The binder covers a patch of short helices and adjoining loops on a bacterial 4Fe-4S dicluster domain-containing protein. The patch mixes nonpolar and small side chains with several glutamates, and the 65-residue minibinder meets it mainly with the face of a β-sheet.

Target sequence: MAANSLPGRTRRSLFRGGTAATQAAGPAAPRPPVATDAPRWGMVIDLARCIGCQSCTLACAEENGLPAGGALTSVPVREVARHGAPRLEMLPLLCNHCAEAPCIPVCPVGASVQRPDGIVLVDADACIGCGYCVQACPYDARRLDAETGTADACSFCAHRLDAGLLPACVESCTGGARIFGDLNDPVSAPNRALAGREARVLQPARRTAPQVFYFGLATAQED

Starting binder: RHEKVISILKEKAIVHERGIYTIQISPDATLLIREDGDNFRVAKLQDGEITLEKTSKEEFVERIR

Predicted complex (target, then binder):
């Protein structure tokens, strides 16, 4: 009994993913659909459907030619509190392609940009490697590529979308947990999934207007 | 053309759309396999590291039998 009640009993510390343990969660709805010629790409991630198989991580790495440990999406396991006890949560992470992206205004050379369809990108040819956008992202979704010295992040697989294909991580998702489509289309897959369900976003206090939403996301303060 | 090879792969793998498969080799090793003509493109996650290779379909299936 005394040994089980000692403070500091080690919990599992095998978490991957930068600041997943520090990311708060809260309710959010996507901005309403806007009639326009450009899509507004978005994703809903249903955590109950994620089985942790890492197919999405591997598909991202293969599609984008990334080295080990360099995939632009990840599925870390994080510790969350539930009913006074720790629980493990598999949390698919990627760039949130924010409509109010903090990574854009901090770029001194205009390499961090947003397309009319909402995709947030880095122009590697323009990037000077200062890392300001890495520090500005509340999701740790950006990094400096060790080989090029430039910033790198998920592109929603813009090259695949421009060819009429789904992102590699979506196409390979075993449980169908990654639901992707045009948020300006009221009958798109993500909007159909959002109908009648409350979604949450990571870091709602940062007011980034993210385009990645979650079902089943536990808050760090839940106890 | 590779019907027998794909049949063997489907017995061991989670099947995705468009010729993509996932195999859990061990608790700490996972493969994602994509068809590419007479070859597979294979991404392997093991011990937190990802490696990429391309191999013939027949050679790959013999390795996983």
């Amino acid at each position: 009994m005394a040994a089980n009640s000692l403070p500091g009993r080690t919990r599992r510390s095998l978490f991957r993913g930068g600041t997943a343990a520090t990311q708060a969660a809260g309710p959010a709805a996507p901005r309403p659909p806007v009639a326009t010629d450009a899509p507004r790409w978005g994703m809903v991630i249903d955590l109950a459907r994620c089985i942790g198989c890492q197919s999405c991580t591997l598909a991202c790495a293969e599609e984008n030619g990334l080295p080990a440990g360099g995939a632009l999406t990840s599925v870390p396991v994080r510790e969350v509190a539930r009913h006074g006890a720790p629980r493990l949560e598999m949390l698919p992470l990627l760039c949130n392609h924010c409509a109010e992206a903090p990574c854009i205004p901090v770029c001194p050379v205009g390499a961090s940009v947003q397309r009319p369809d909402g995709i947030v990108l880095v122009d590697a040819d323009a990037c000077i490697g200062c890392g300001y956008c890495v520090q500005a992202c509340p999701y740790d979704a950006r990094r400096l590529d060790a080989e090029t010295g430039t910033a790198d992040a998920c592109s929603f697989c813009a090259h695949r979308l421009d060819a009429g294909l789904l992102p590699a991580c979506v196409e390979s998702c075993t449980g169908g947990a990654r639901i992707f489509g045009d948020l300006n289309d009221p009958v798109s897959a993500p909007n159909r999934a959002l109908a009648g369900r409350e979604a949450r976003v990571l870091q709602p206090a940062r007011r980034t207007a993210p385009q990645v939403f979650y079902f089943g996301l536990a808050t760090a303060q839940e106890d | 053309r590779h019907e027998k090879v794909i049949s063997i792969l489907k017995e061991k793998a989670i099947v995705h759309e468009r010729g993509i498969y996932t195999i859990q080799i061990s608790p700490d090793a996972t493969l994602l396999i994509r068809e590419d003509g007479d070859n597979f493109r294979v991404a392997k996650l093991q011990d937190g590291e990802i490696t990429l290779e391309k191999t013939s379909k027949e050679e790959f299936v013999e390795r996983i039998r």

All structures here are predictions, and every effect on binding is computed from them rather than measured. Each trial modifies the working design, the best one so far, and is compared with it. Residues belong to the binder unless marked as the target's.

## Trial 1: Ile23

Q: Is the binder predicted to be worse after I23L?

A: Yes, it is predicted to bind worse, and the substitution is dropped. Ile23, in strand 2, has no steady target contact, and the variant cannot be placed reliably on the target. Leucine lacks isoleucine's strand-favoring β-branch, which may matter, but the contacts offer no explanation.

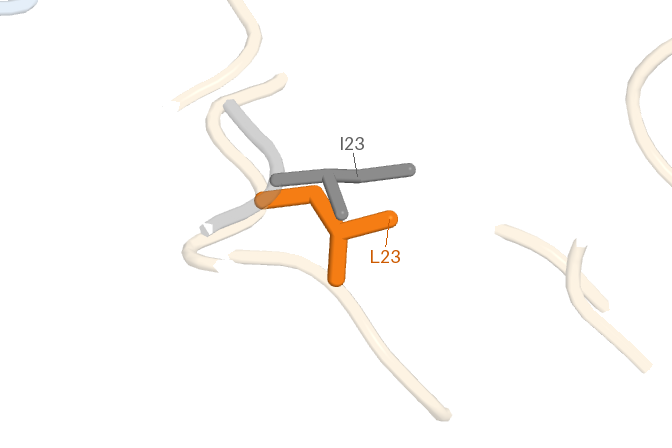
The I23L site, with no target residue near enough to draw; close-ups show old side chains in gray, new ones in orange and target residues in blue. Here and below, any dashes link polar atoms that lie close in one sampled model; only those that persist from model to model count as bonds in the text.

## Trial 2: Gly48

Q: Would G48A make the binder better?

A: Probably not; it looks far worse and is discarded. Gly48 lies in the loop between strands 4 and 5, without steady target contact, and the variant's position is uncertain. Glycine allows backbone angles that strain alanine, so this turn may depend on it.

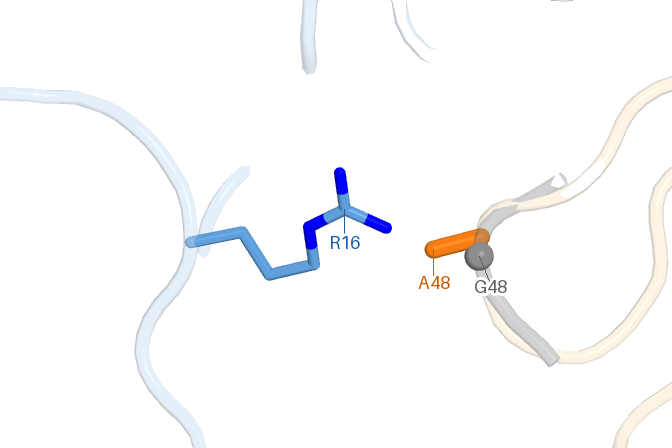
G48A laid onto the earlier pose, with target Arg16.

## Trial 3: His16 and Arg41

Q: How does the variant with H16K and R41K compare with the working design?

A: It probably underperforms by a wide margin, so neither is kept. His16, in strand 1, hydrogen-bonds to the backbone of target Ser172 and touches target Thr174. Arg41, in strand 4, forms a salt bridge with target Glu62. The variant has no dependable binding arrangement. Lysine offers neither histidine's ring nor arginine's broad hydrogen-bonding tip, but this trial cannot apportion the loss.

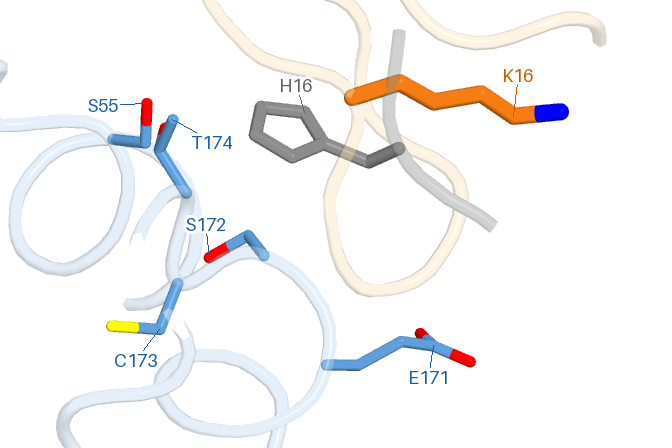
H16K laid onto the earlier pose, near target Ser172, Cys173 and Thr174.

## Trial 4: Gln24 and Ile50

Q: How do Q24N and I50F change predicted binding?

A: They erode it sharply, and both are dropped. Gln24, in strand 2, only grazes target Cys53, while Ile50, in strand 5, rests against target Leu58 and Ala61. The variant finds no clear placement. A rigid ring may fit that helix surface poorly, though the shorter asparagine could also contribute.

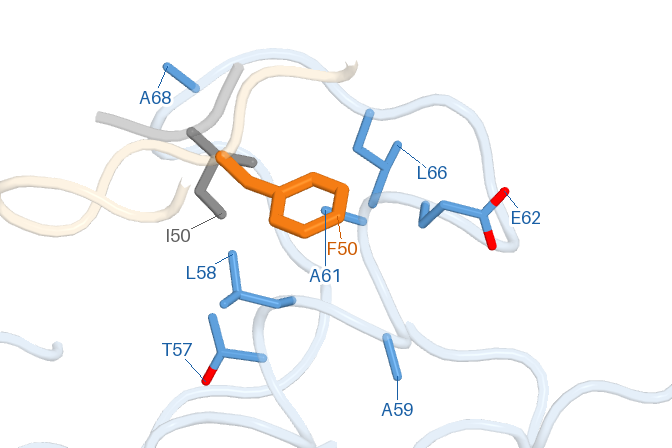
I50F laid onto the earlier pose, near target Leu58, Ala61 and Glu62.

## Trial 5: Leu45

Q: What is the verdict on L45E?

A: It is predicted to be strongly detrimental and is not kept. Leu45, in strand 4, lies against target Gln54 and Leu58. With glutamate, the modelled complex becomes unreliable. The likely cost is putting a charge, which needs water or a partner, against a nonpolar side chain.

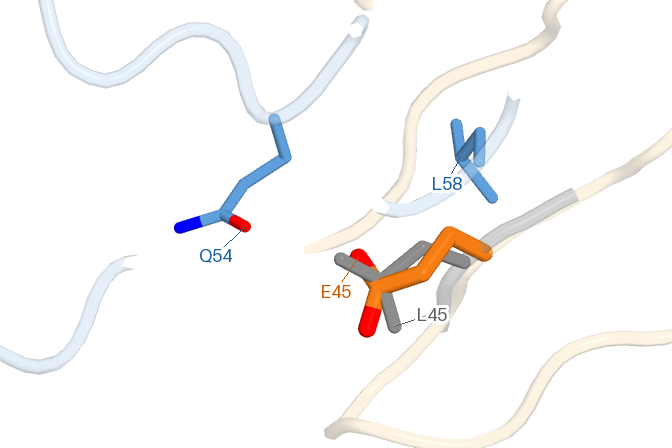
L45E laid onto the earlier pose, with target Gln54 and Leu58.

## Trial 6: Leu32

Q: What affinity change is expected for L32Y?

A: A large decrease, so leucine stays. From strand 3, Leu32 covers target Ser55, Leu58 and Ala59 at the middle of the interface. The tyrosine variant cannot be positioned with confidence. One possibility is that its hydroxyl finds no partner there.

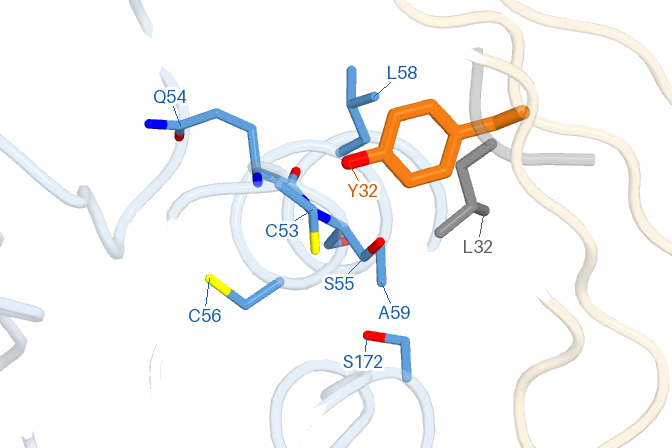
L32Y laid onto the earlier pose, near target Ser55, Leu58 and Ala59.

## Trial 7: Leu52

Q: Is the binder predicted to be worse after L52E?

A: Yes, it is expected to bind worse, and the substitution is dropped. Leu52, in strand 5, touches target Glu62 and Gly65. How the variant would sit is unclear, but replacing a nonpolar contact with a carboxylate beside target Glu62 plausibly introduces repulsion.

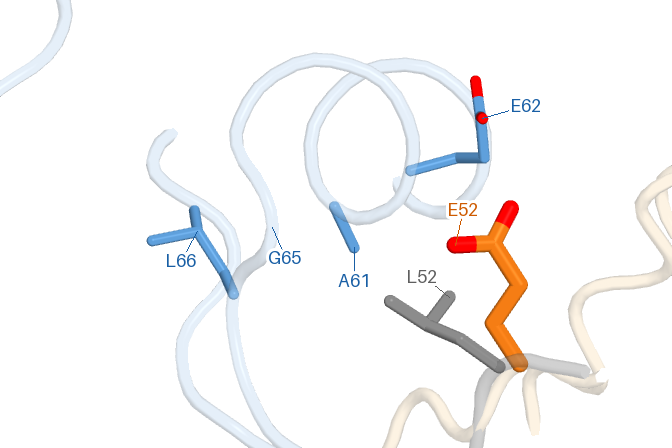
L52E laid onto the earlier pose, near target Glu62 and Gly65.

## Trial 8: Ala43

Q: Would A43L make the binder better?

A: Probably not; it looks much worse, so alanine stays. Ala43, in strand 4, meets target Leu58 with just a methyl group. The variant yields no trustworthy placement. Leucine suits a nonpolar neighbor chemically, but its bulk may hold the sheet away from the helix.

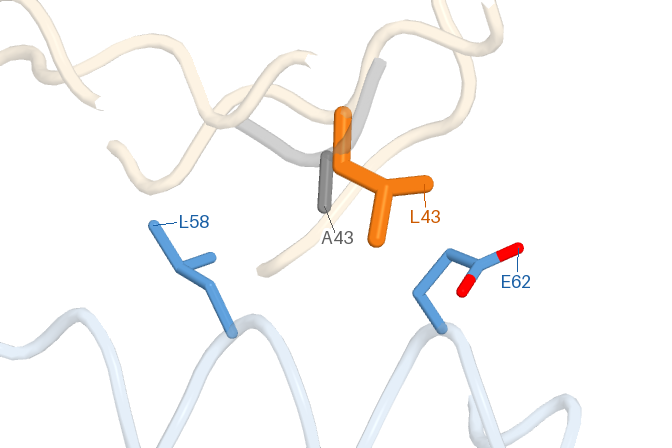
A43L laid onto the earlier pose, with target Leu58 and Glu62.

## Trial 9: Leu32

Q: How does the L32W variant compare with the working design?

A: It probably outperforms it, and becomes the new working design. Trp32 keeps leucine's contacts with target Ser55, Leu58 and Ala59 and also reaches target Glu62. The binder shifts: Leu45 gains target Leu14, Ile14 leaves target Thr174, and His16 trades its packing against target Ser172 and Thr174 for a hydrogen bond to the latter. The broad ring may help by covering more helix. Size alone evidently does not explain tyrosine's result.

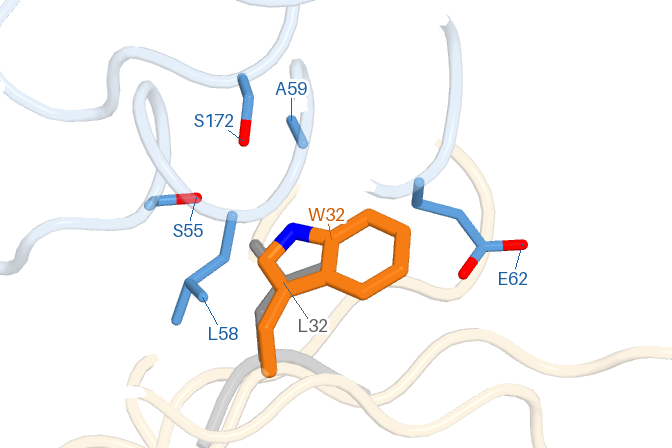
L32W, with the old binder laid onto the new pose, near target Ser55, Leu58, Ala59 and Glu62.

## Trial 10: Gln24 and Trp32

Q: How do Q24F and W32L change predicted binding?

A: They boost it greatly, and both are carried forward. Leu32 retains target Ser55, Leu58 and Ala59 but gives up target Glu62. The binder shifts again. Arg18, in strand 1, exchanges its salt bridge with target Glu171 for contact with target Ser172 and a hydrogen bond to the backbone of target Cys173. His16 returns to packing against target Thr174, losing its hydrogen bond.

Because Leu32 is restored, this design differs from the start only by Q24F, which therefore accounts for the gain over the start. Neither Gln24 nor Phe24 steadily touches the target in this comparison, so the effect is presumably indirect, perhaps through how strand 2 sits.

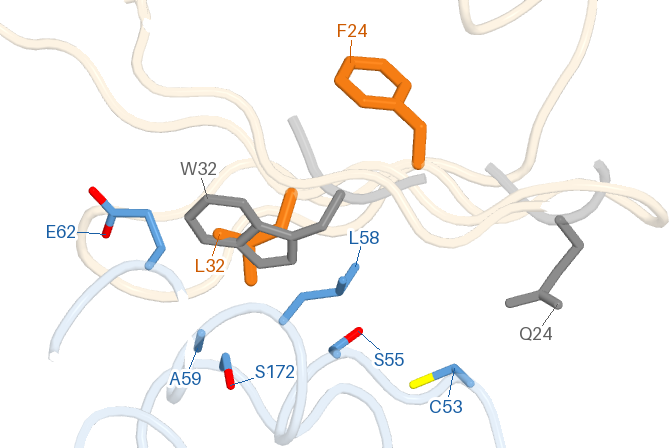
W32L and Q24F, with target Cys53, Ser55, Leu58, Ala59 and Glu62.

## Trial 11: Ala13

Q: What is the verdict on A13G?

A: It is predicted to be beneficial and joins the working design. This loop position precedes strand 1 and has no steady target contact with either residue. Elsewhere, Leu52 gains contact with target Gly65. Glycine may relax the loop, but the contacts do not establish a cause.

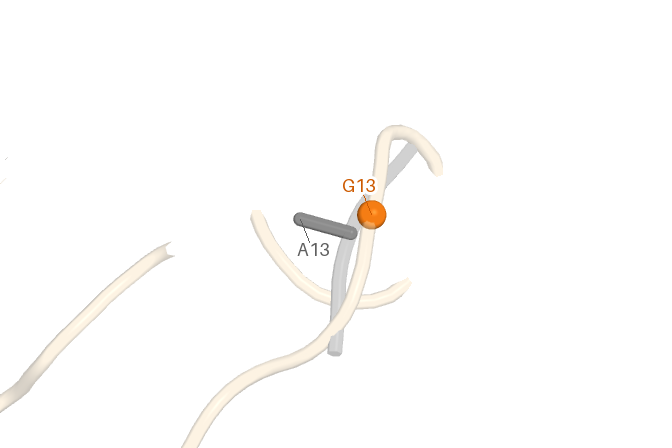
The A13G site, with no target residue near enough to draw.

## Trial 12: Ile23 and Ala43

Q: What affinity change is expected for I23L with A43L?

A: A large decrease, so neither is kept. Ile23 now touches target Ser55, Ser172 and Thr174, and leucine loses the last of these. Leu43 extends beyond target Leu58 to target Glu62. Arg18 leaves target Cys173 and Thr174 for target Glu171, while the Gly19 backbone and Tyr21 gain hydrogen bonds to target Glu171 and Glu63, respectively. These new contacts apparently do not compensate. Each substitution was unfavorable alone in the starting design, so both may contribute.

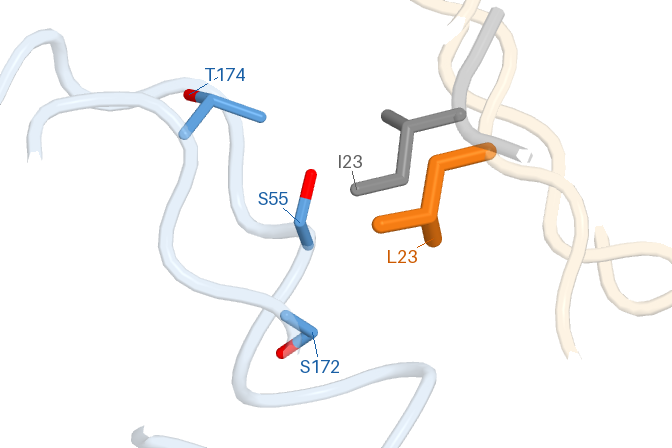
I23L with target Ser55, Ser172 and Thr174.

## Trial 13: Leu32 and Arg41

Q: Is the binder predicted to be worse after L32N and R41Y?

A: Yes, far worse, and both are discarded. The variant has no reliable placement. Asparagine puts a polar amide where Leu32 covers target Ser55, Leu58 and Ala59, and tyrosine cannot reproduce Arg41's salt bridge with target Glu62. Either could explain the loss.

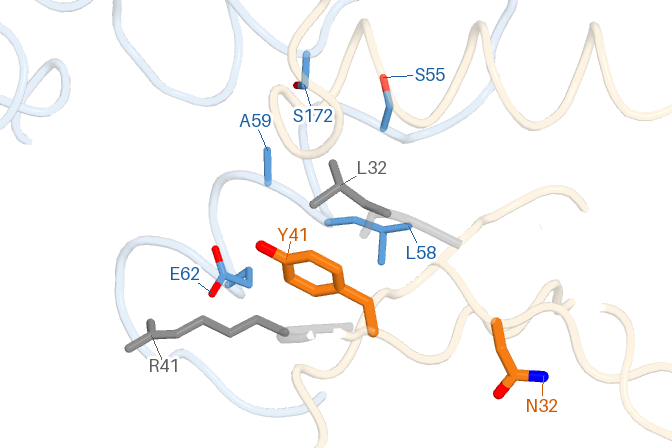
L32N and R41Y laid onto the earlier pose, near target Leu58, Ala59 and Glu62.

## Trial 14: His16 and Ile23

Q: Would H16K and I23V make the binder better?

A: Probably not; it looks about the same, and the working design stands. Lys16 touches target Thr174 as histidine does. Val23 keeps target Ser55 and Thr174 but loses target Ser172, and Leu52 slips off target Gly65. Unlike leucine, valine preserves the β-branch, which may be why it is tolerated in this pair.

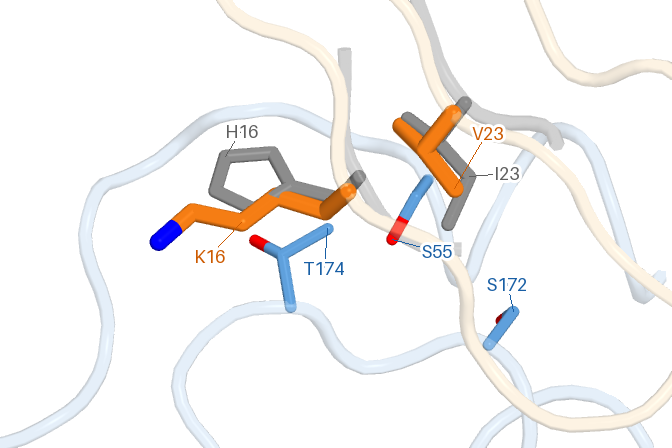
I23V and H16K, with target Ser55, Ser172 and Thr174.

## Trial 15: Thr30 and Glu49

Q: How does the variant with T30F and E49L compare with the working design?

A: It probably falls far short, and neither is kept. Thr30, in strand 3, touches target Leu58, whereas Glu49, in strand 5, has no steady target contact. The variant's position is uncertain. Crowding of target Leu58 by phenylalanine is plausible, but the two substitutions are not separated.

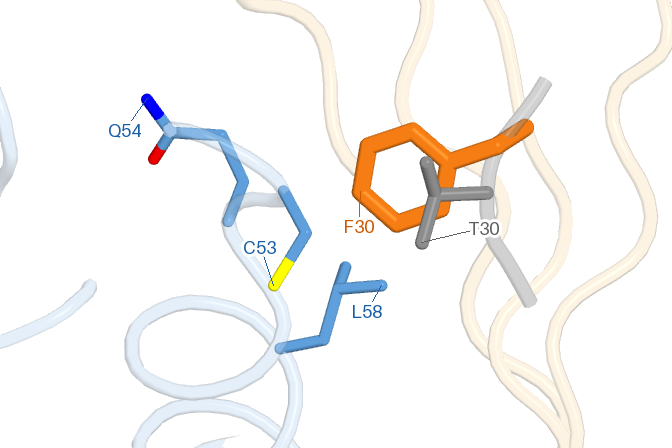
T30F laid onto the earlier pose, with target Cys53, Gln54 and Leu58.

## Trial 16: Tyr21 and Ile50

Q: How do Y21R and I50K change predicted binding?

A: They erode it severely, and both are dropped. Tyr21, in strand 2, lies against target Ala59, Glu171 and Ser172, and Ile50 touches target Leu58. No convincing complex emerges for the variant. Both substitutions replace packing surfaces with flexible, charged chains, and nearby target glutamates apparently cannot offset that. Their separate effects are unknown.

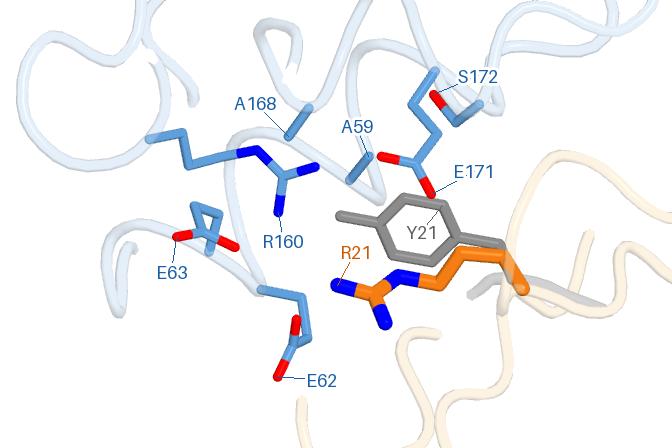
Y21R laid onto the earlier pose, near target Ala59, Arg160, Glu171 and Ser172.

## Trial 17: Glu49

Q: What is the verdict on E49R?

A: It is predicted to be neutral, so glutamate stays. Neither side chain steadily contacts the target. Tolerance of a charge reversal suggests that this strand 5 position faces solvent.

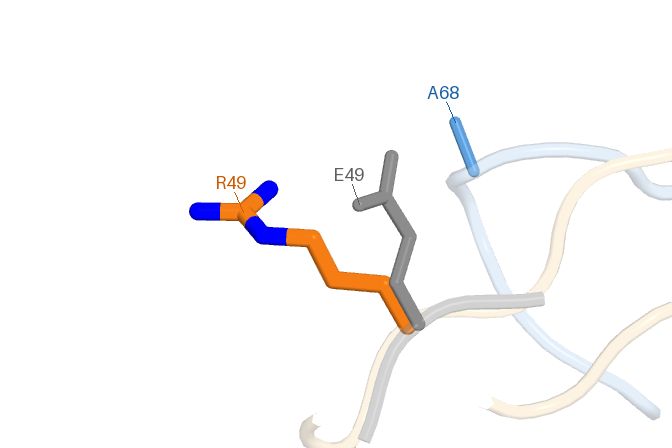
E49R with target Ala68.

## Trial 18: His16

Q: What affinity change is expected for H16K?

A: None to speak of, so histidine stays. Both side chains touch target Thr174, a contact that seems not to require a ring. This points toward R41K as the problem in trial 3, though only tentatively, since His16 had different contacts then.

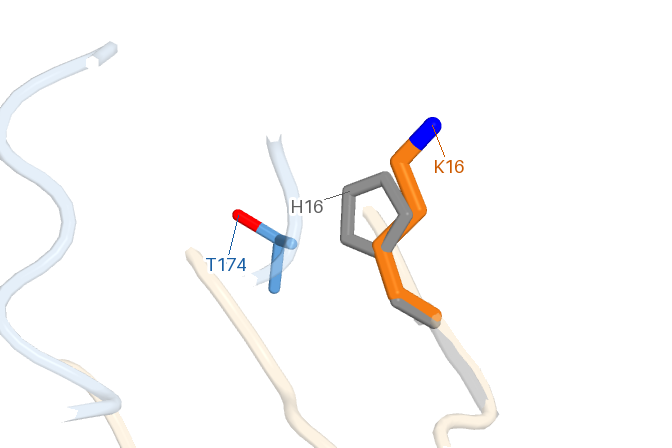
H16K with target Thr174.

## What the predictions favor

The best design is the one from trial 11, carrying A13G and Q24F. It is predicted to bind far better than the start, with a confidently modelled interface.

Final binder: RHEKVISILKEKGIVHERGIYTIFISPDATLLIREDGDNFRVAKLQDGEITLEKTSKEEFVERIR

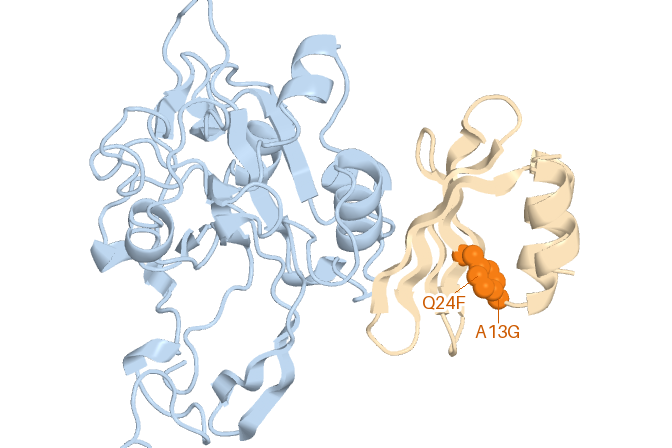
The final complex, with the target pale blue, the binder pale orange and side chains that differ from the start as orange spheres.

The predictions favor a close-fitting, largely nonpolar cover for target Leu58, supplied by Thr30, Leu32, Ala43, Leu45 and Ile50. Position 43 does better small, and position 45 does better with leucine than with glutamate. Position 32 accepts leucine or tryptophan but not tyrosine. Variants with phenylalanine at 30, asparagine at 32, or phenylalanine or lysine at 50 all fare poorly, although each also carries another substitution.

Target Glu62 is met by salt bridges from Arg34 and Arg41, with Arg34 also reaching target Glu63. The predictions support keeping those arginines and avoiding an acid at neighboring Leu52.

Along target Glu171 to Thr174, the favored arrangement has Arg18 hydrogen-bonding to the target backbone, Tyr21 providing a ring for packing, and a β-branched residue rather than leucine at 23. Positions 16 and 49 tolerate lysine and arginine, respectively. Away from direct contact, the predictions favor phenylalanine at 24 and glycine over alanine at both 13 and 48, which suggests that how the sheet is presented matters along with the side chains that touch the target.